**Researcher:** The target is the N-terminal TPP-binding domain-containing thiamine pyrophosphate enzyme from Betaproteobacteria, possibly just one domain of it: MDIARYSISATCAAAALQRNRVDHVVTVPDWVQLALHDRLNKGVDGIAVISCSNENQVVTVAAGLTIGGKRPLVMMQNQGLYNCFNTLRAISLDARIPMVFMVGQFGREFENIGRPAIQSRRTMVRIAEPFLRAVDVPFYCLDMEADMAKMDVAFEQAEAERTAVVLLVSAPMAWR

The starting design is a 76-residue minibinder: MKELTLEEFIKELKEKYDDVTVSVSEYEDFVYIIVYDKDGDPRKNFLSSDIEKDEDGNLVATLFNDDEYVVKVRLR

A model of the two together, with the target as the first chain:
């Protein structure tokens, strides 16, 4: 199996952010998306990076930006999604503030990449999709570079449905 | 596939990336490795396969991030 086909490049992801008119990335450290963090820290025209101390803060800062007419993208890892869910519920599900999350599947075992996440031996990977279904949060898997077009869909859906939409990043991003 | 000890792998990274620090985070089943430059900014990271025992009882894993660098590493 060619595992490299599942490593989406930071270049492709940055282009998708610009295409979707993202003006802020609100984030915590994310090892899966580390290559994208590096690209953003070196500068991507039109995008400011706001680093927070925890995922609940990320969601509340992103909500304030959205209310203020800005267009943020939220970045975190799977365990951060579980940690901040009550904040996500209050802001996106109850107050109906649209928000797009890009969530790294941290801890995914090598042998599971390219297979259904539900088959992972790692709880933090295995539970992401069932959890999102159970709480009625739409999600899309970013398995290959062609899947980055799903970011366009996620922004459209978040706005149309006034809700959170999650993009799950399957494997560590490529440093291209 | 190339096979190295963890120490040899770190040495190769330090030769490839001048003036870097290599962080090794061991979890129960896998290893995660990040290369930082002198300013503390990341330059590269690696995901591992599950940690397995070889015929001699050594702990081994395969390291990967992109299609240019796949290495089997003996951890101890």
């Amino acid at each position: 199996m060619d595992i490299a086909r599942y490593s989406i490049s930071a270049t492709c992801a940055a282009a998708a952010l610009q295409r979707n008119r993202v003006d802020h990335v609100v984030t915590v450290p994310d090892w899966v998306q580390l290559a994208l963090h590096d690209r953003l820290n070196k500068g991507v025209d039109g995008i400011a990076v706001i680093s927070c101390s925890n995922e609940n803060q990320v969601v509340t800062v992103a909500a304030g930006l959205t209310i203020g007419g800005k267009r943020p993208l939220v970045m975190m890892q799977n365990q951060g999604l579980y940690n901040c869910f009550n904040t996500l519920r209050a802001i996106s599900l109850d107050a109906r503030i649209p928000m797009v999350f890009m969530v790294g599947q941290f801890g995914r075992e090598f042998e599971n990449i390219g297979r259904p996440a539900i088959q992972s031996r790692r709880t933090m990977v295995r539970i992401a999709e069932p959890f999102l279904r159970a709480v009625d949060v739409p999600f899309y898997c970013l398995d290959m570079e062609a899947d980055m077009a799903k970011m366009d869909v996620a922004f459209e859906q978040a706005e149309a449905e006034r809700t959170a939409v999650v993009l799950l990043v399957s494997a560590p991003m490529a440093w291209r | 596939m190339k096979e190295l000890t963890l120490e040899e792998f770190i040495k190769e990274l330090k030769e490839k990336y001048d003036d870097v620090t290599v962080s090794v985070s061991e979890y129960e089943d896998f290893v995660y490795i990040i290369v930082y430059d002198k300013d503390g900014d990341p330059r590269k990271n690696f995901l591992s396969s599950d940690i397995e025992k070889d015929e001699d009882g050594n702990l081994v894993a395969t390291l990967f991030n992109d299609d240019e660098y796949v290495v089997k590493v003996r951890l101890r």

How does it sit?

**Modeller:** It has no reliably predicted position on the target. All structures and mutation effects here are inferred from computation, not measured.

**Researcher:** What do the binder mutations I34F and L47R do, on strands 3 and 4?

**Modeller:** They give a predicted loss. Neither design settles into a pose, so contacts cannot explain it.

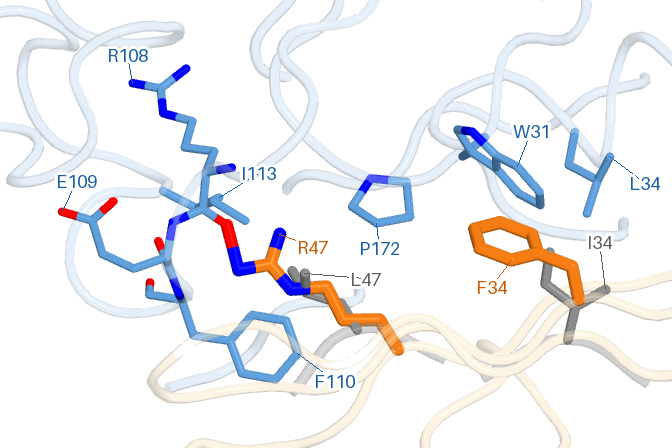
L47R and I34F, with old side chains gray, new ones orange, and target residues including Trp31, Leu34 and Phe110 blue. These views use one predicted model apiece and draw its polar contacts as dashes; a bond that most other predictions lack is treated as absent in the text.

**Researcher:** And P42S, in a loop?

**Modeller:** Also a predicted loss, with placement still uncertain. Removing proline may loosen the loop.

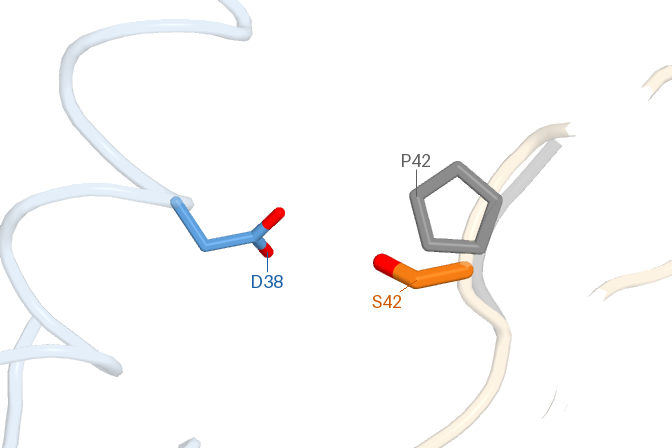
P42S near target Asp38, with the old binder laid onto the new pose.

**Researcher:** R43Y and D50S remove charges from strand 4 and a loop. What follows?

**Modeller:** A loss is predicted, again without dependable contacts to interpret. The start remains the running best.

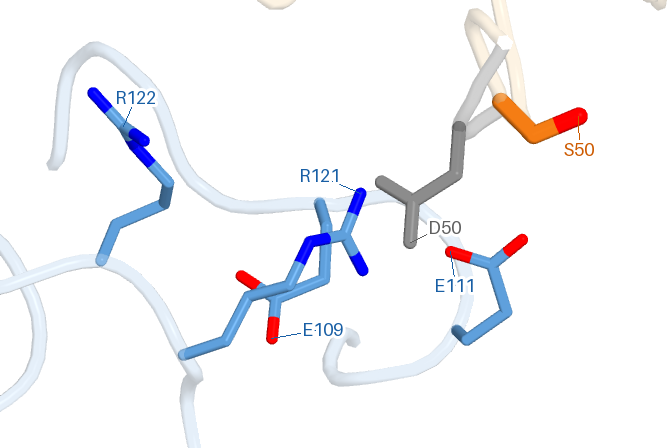
D50S near target Glu109, Glu111, Arg121 and Arg122.

**Researcher:** What about Y32V and R43V, on strands 3 and 4?

**Modeller:** That is a predicted gain, and the new running best. The binder now has a defined pose, its Val32 against target Trp31 and its Val43 grazing target Trp175. Valine suits strands and may let the sheet approach these tryptophans, though neither mutation can be credited alone.

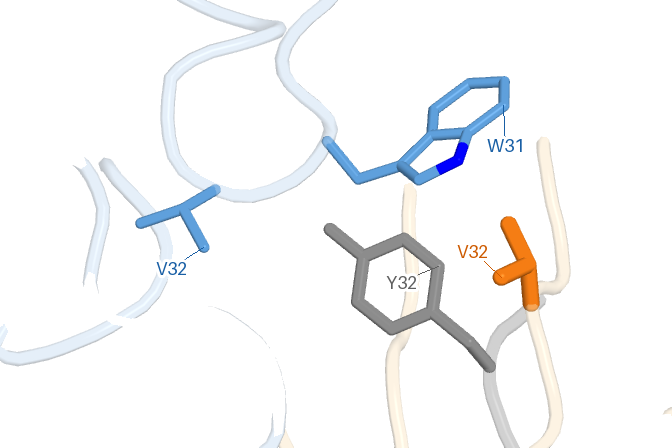
Y32V beside target Trp31 and Val32.

**Researcher:** The binder's loop residue Asp50 meets target Glu109 and Phe110, hydrogen-bonds to the latter's backbone and forms a salt bridge with target Arg121. How does D50H fare?

**Modeller:** It brings a large predicted loss, and the pose becomes uncertain. Histidine, like serine earlier, lacks the negative charge that probably anchors this loop to the arginine.

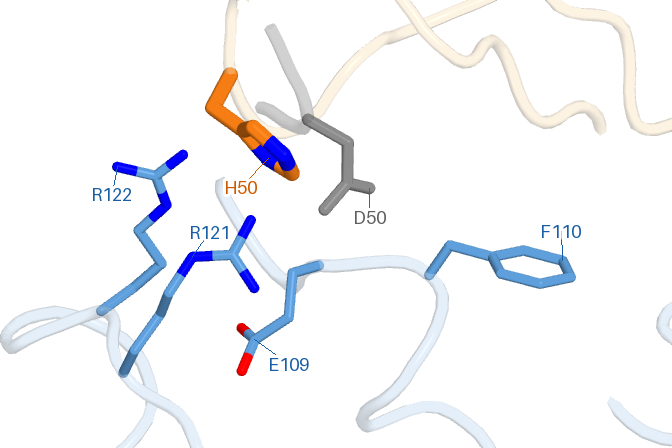
D50H laid onto the earlier pose, near target Glu109, Phe110 and Arg121.

**Researcher:** Next door, binder Ser49 hydrogen-bonds to the backbone of target Gly107 and, through its own backbone, to target Arg122. What of S49L?

**Modeller:** The predicted loss is large, leaving no trustworthy placement. Leucine's side chain cannot hydrogen-bond and is probably too bulky so near the target's backbone.

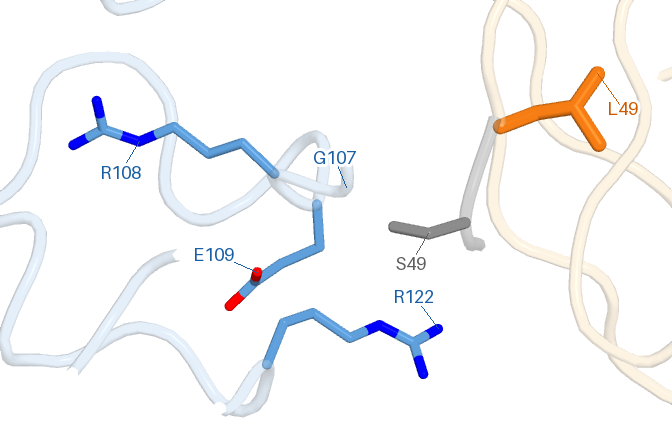
S49L laid onto the earlier pose, near target Gly107 and Arg122.

**Researcher:** On strand 4, binder Asn45 lies against target Leu34 and Trp175, hydrogen-bonding to that tryptophan and to the backbone of target Trp31. And N45D?

**Modeller:** Another large predicted loss, with no settled pose. Aspartate keeps the shape but cannot donate hydrogen bonds, and probably puts a charge in a poorly hydrated spot.

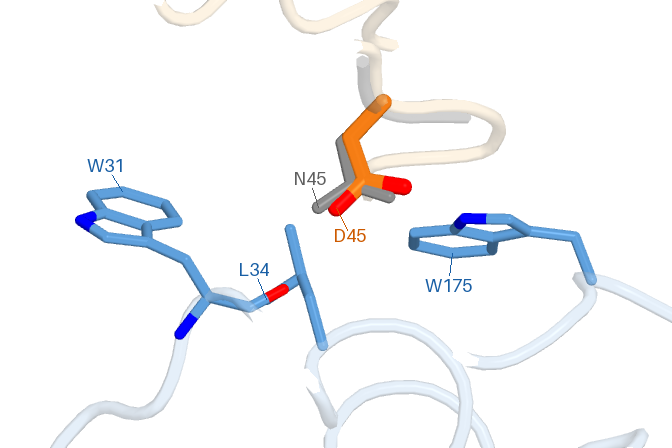
N45D laid onto the earlier pose, near target Trp31, Leu34 and Trp175.

**Researcher:** The binder's loop residue Asp41 touches target Lys42, and its Val43 brushes target Trp175. What happens with D41Q and V43W?

**Modeller:** Together they cause a large predicted loss and an unreliable pose. Losing the charge near lysine, crowding by the new tryptophan, or both could be responsible.

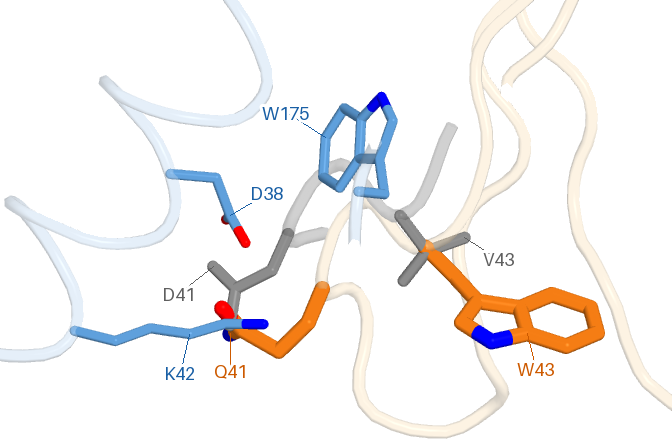
D41Q and V43W near target Asp38, Lys42 and Trp175.

**Researcher:** Back at binder Ser49, bonded to target Gly107 and Arg122, what does S49N do?

**Modeller:** It gives a predicted loss, smaller than leucine's. Both bonds survive, and binder Asp67 gains a salt bridge with target Arg176, but binder Leu47 leaves target Val32. Asparagine may supply suitable polarity while its extra size shifts the fit.

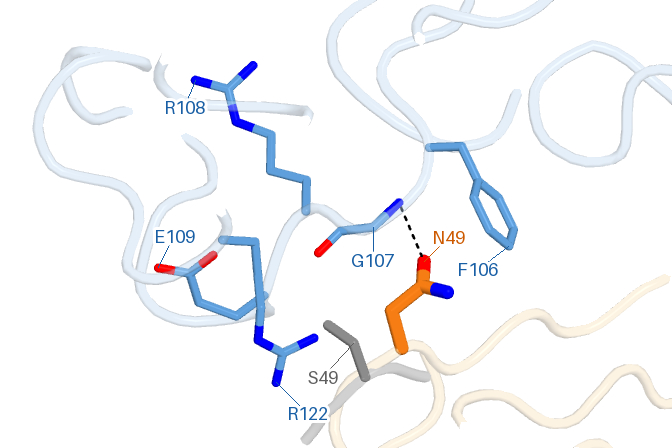
S49N near target Gly107, Glu109 and Arg122.

**Researcher:** The binder's loop residue Asp66 rests on target Ala174 and hydrogen-bonds to the backbone of target Trp175. How about D66G?

**Modeller:** A large predicted gain makes this the running best. The glycine's backbone bonds to target Ser7, while binder Asp67 takes over the old contacts. Elsewhere, binder Ser49 gains packing against target Arg122, and binder Asp50 loses its packing against target Phe110. Glycine's flexibility probably lets the loop settle more comfortably.

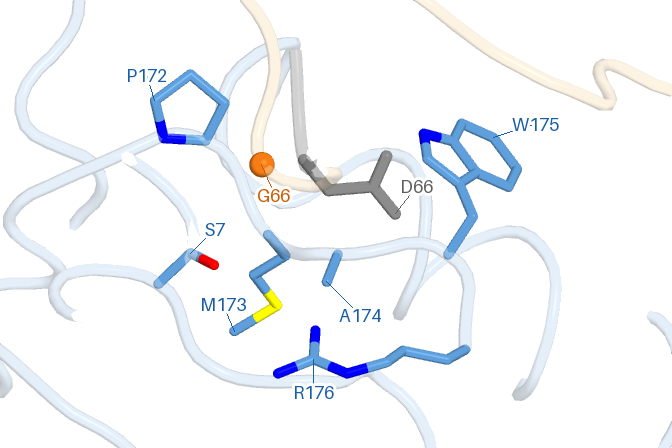
D66G near target Ser7, Ala174 and Trp175.

**Researcher:** Binder Phe30, in a loop, contacts target Phe106, Gly107 and Met124. Binder Glu68, on strand 7, touches target Ala4 near target Asp2. What do F30Y and E68G yield?

**Modeller:** A predicted gain, so both carry forward. Tyrosine keeps only the contact with target Phe106, and glycine skims target Ile3 and Ala4. Relief of repulsion between the two acids is a plausible cause, though the mutations are not separated.

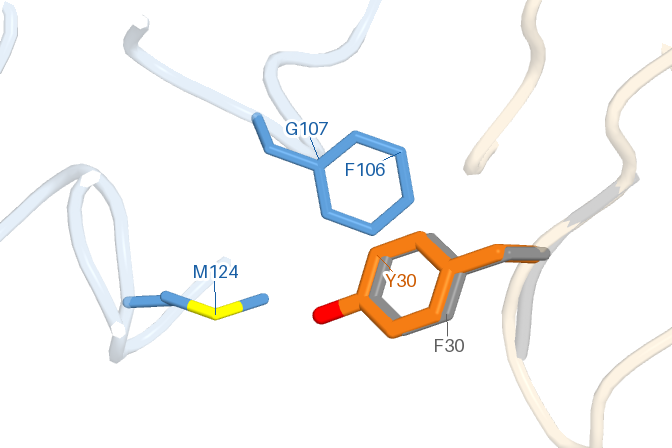
F30Y near target Phe106, Gly107 and Met124.

**Researcher:** Binder Leu47 sits against target Trp31 and Pro172, and binder Val70, on strand 7, against target Phe110. What about L47Y with V70A?

**Modeller:** This variant shows a predicted loss. Tyrosine keeps target Pro172 but trades Trp31 for Phe106 and Gly107, while alanine still reaches target Phe110. Either mutation could weaken the hydrophobic packing.

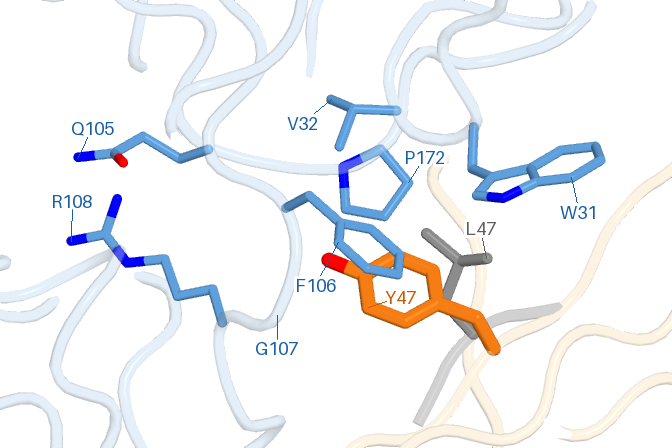
L47Y near target Trp31, Phe106, Gly107 and Pro172.

**Researcher:** And G68M with V70W, where the binder's glycine skims target Ile3 and Ala4 and its valine meets target Phe110?

**Modeller:** The result is a large predicted loss, and the binder cannot be placed with confidence. Strand 7 may lack room for one or both larger side chains.

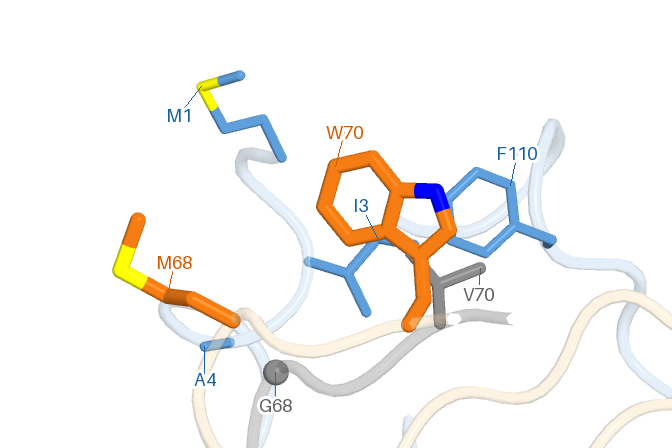
V70W and G68M near target Met1, Ile3, Ala4 and Phe110.

**Researcher:** The binder's loop residue Asp29 touches target Arg122, and its Ile34 spans target Trp31 and Leu34. How do D29R and I34M compare?

**Modeller:** They come out as a predicted loss. The new arginine meets target Arg122, positive against positive, and methionine loses target Trp31. Binder Asp41 and Pro42 also lose contacts with target Lys42 and Asp38. Repulsion and poorer packing could each contribute.

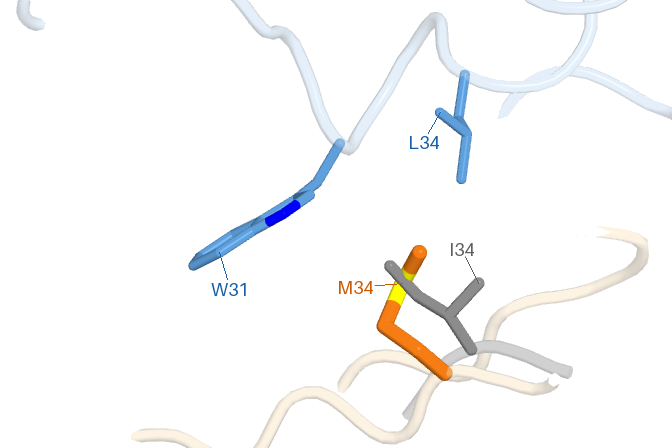
I34M beside target Trp31 and Leu34.

**Researcher:** Binder Tyr30 touches target Phe106, while binder Asn45 bonds to target Trp31 and Trp175. What comes of Y30H and N45Q?

**Modeller:** A large predicted loss. Histidine still touches target Phe106. Glutamine keeps the packing and the bond to target Trp31 but loses the one to Trp175. Binder Lys44 and Asp67 also stop packing against that tryptophan, although binder Gly66 gains a bond to target Arg176. The longer amide may disturb this cluster, but histidine could share the blame.

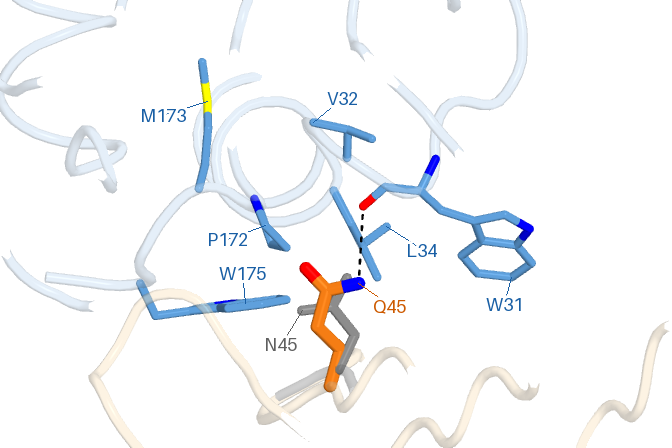
N45Q near target Trp31, Leu34 and Trp175.

**Researcher:** What does Y30V do alone, at that same contact with target Phe106?

**Modeller:** The prediction is essentially unchanged, so the running best keeps tyrosine. Valine holds the contact, binder Tyr27 now reaches target Trp31 and Phe106, and the backbone of binder Glu28 bonds to target Arg122. A ring seems dispensable here, perhaps because neighbours compensate.

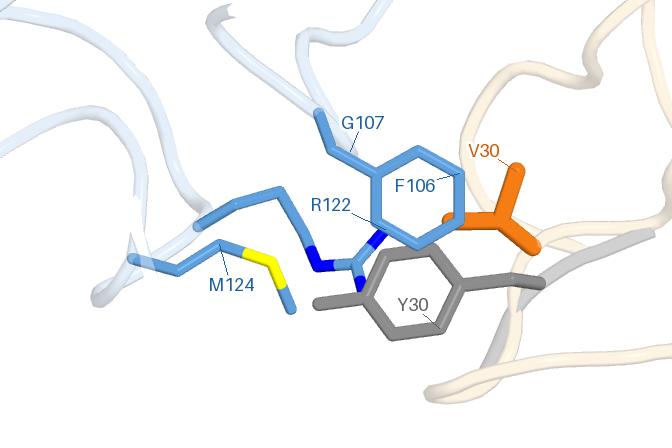
Y30V near target Phe106, Gly107, Arg122 and Met124.

**Researcher:** And I34Y, where the binder's isoleucine lies across target Trp31 and Leu34?

**Modeller:** A loss is predicted. Tyrosine keeps both contacts, but binder Asn45 loses its hydrogen bond to target Trp175, and binder Asp41 leaves target Lys42. The ring probably nudges its neighbours out of position.

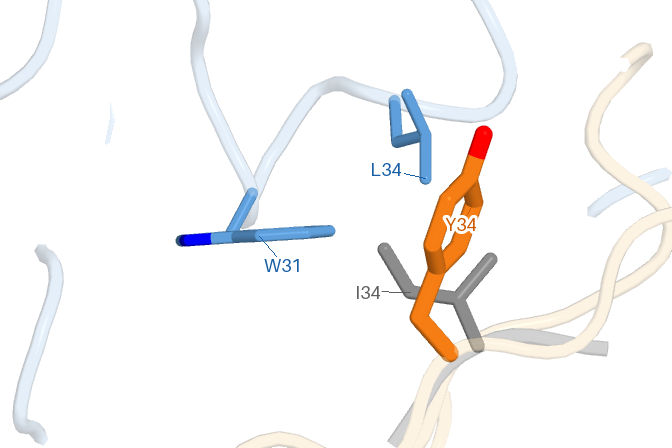
I34Y beside target Trp31 and Leu34.

**Researcher:** Which design is best overall?

**Modeller:** The one carrying F30Y, Y32V, R43V, D66G and E68G, a large predicted gain over the start with a confidently modelled interface: MKELTLEEFIKELKEKYDDVTVSVSEYEDYVVIIVYDKDGDPVKNFLSSDIEKDEDGNLVATLFNGDGYVVKVRLR

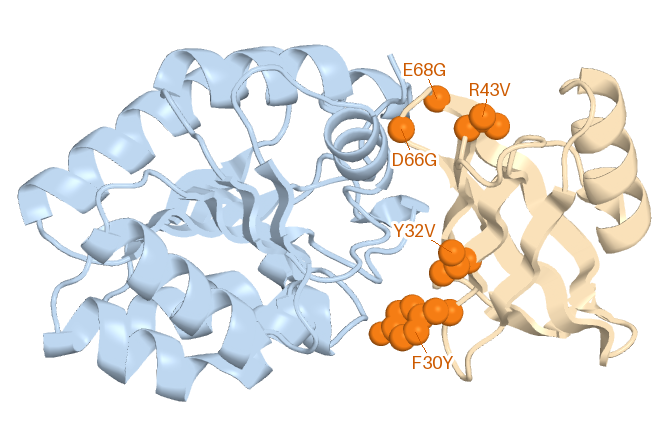
The final complex, with the target pale blue, the binder pale orange and side chains that differ from the start as orange spheres.

**Researcher:** What does this target want from a binder?

**Modeller:** The predictions favor modest aliphatic side chains around target Trp31, supplied by binder Val32, Ile34 and Leu47. Binder Phe64 and Val70 cover target Phe110. Most of that evidence comes from paired mutations, and for Phe64 from the modelled structure alone.

Single mutations support three polar anchors on the binder: Asn45 bonding to target Trp31 and Trp175, a small Ser49 against the backbone of target Gly107, and a negative Asp50 facing target Arg121. Glycine is favored at binder position 66, and possibly 68, while position 30 accepts tyrosine or valine.

The predictions argue against altering those anchors or putting a ring at binder position 34. Less certainly, they disfavor bulk at binder positions 43, 47, 68 and 70, and like charges beside target Asp2 or Arg122.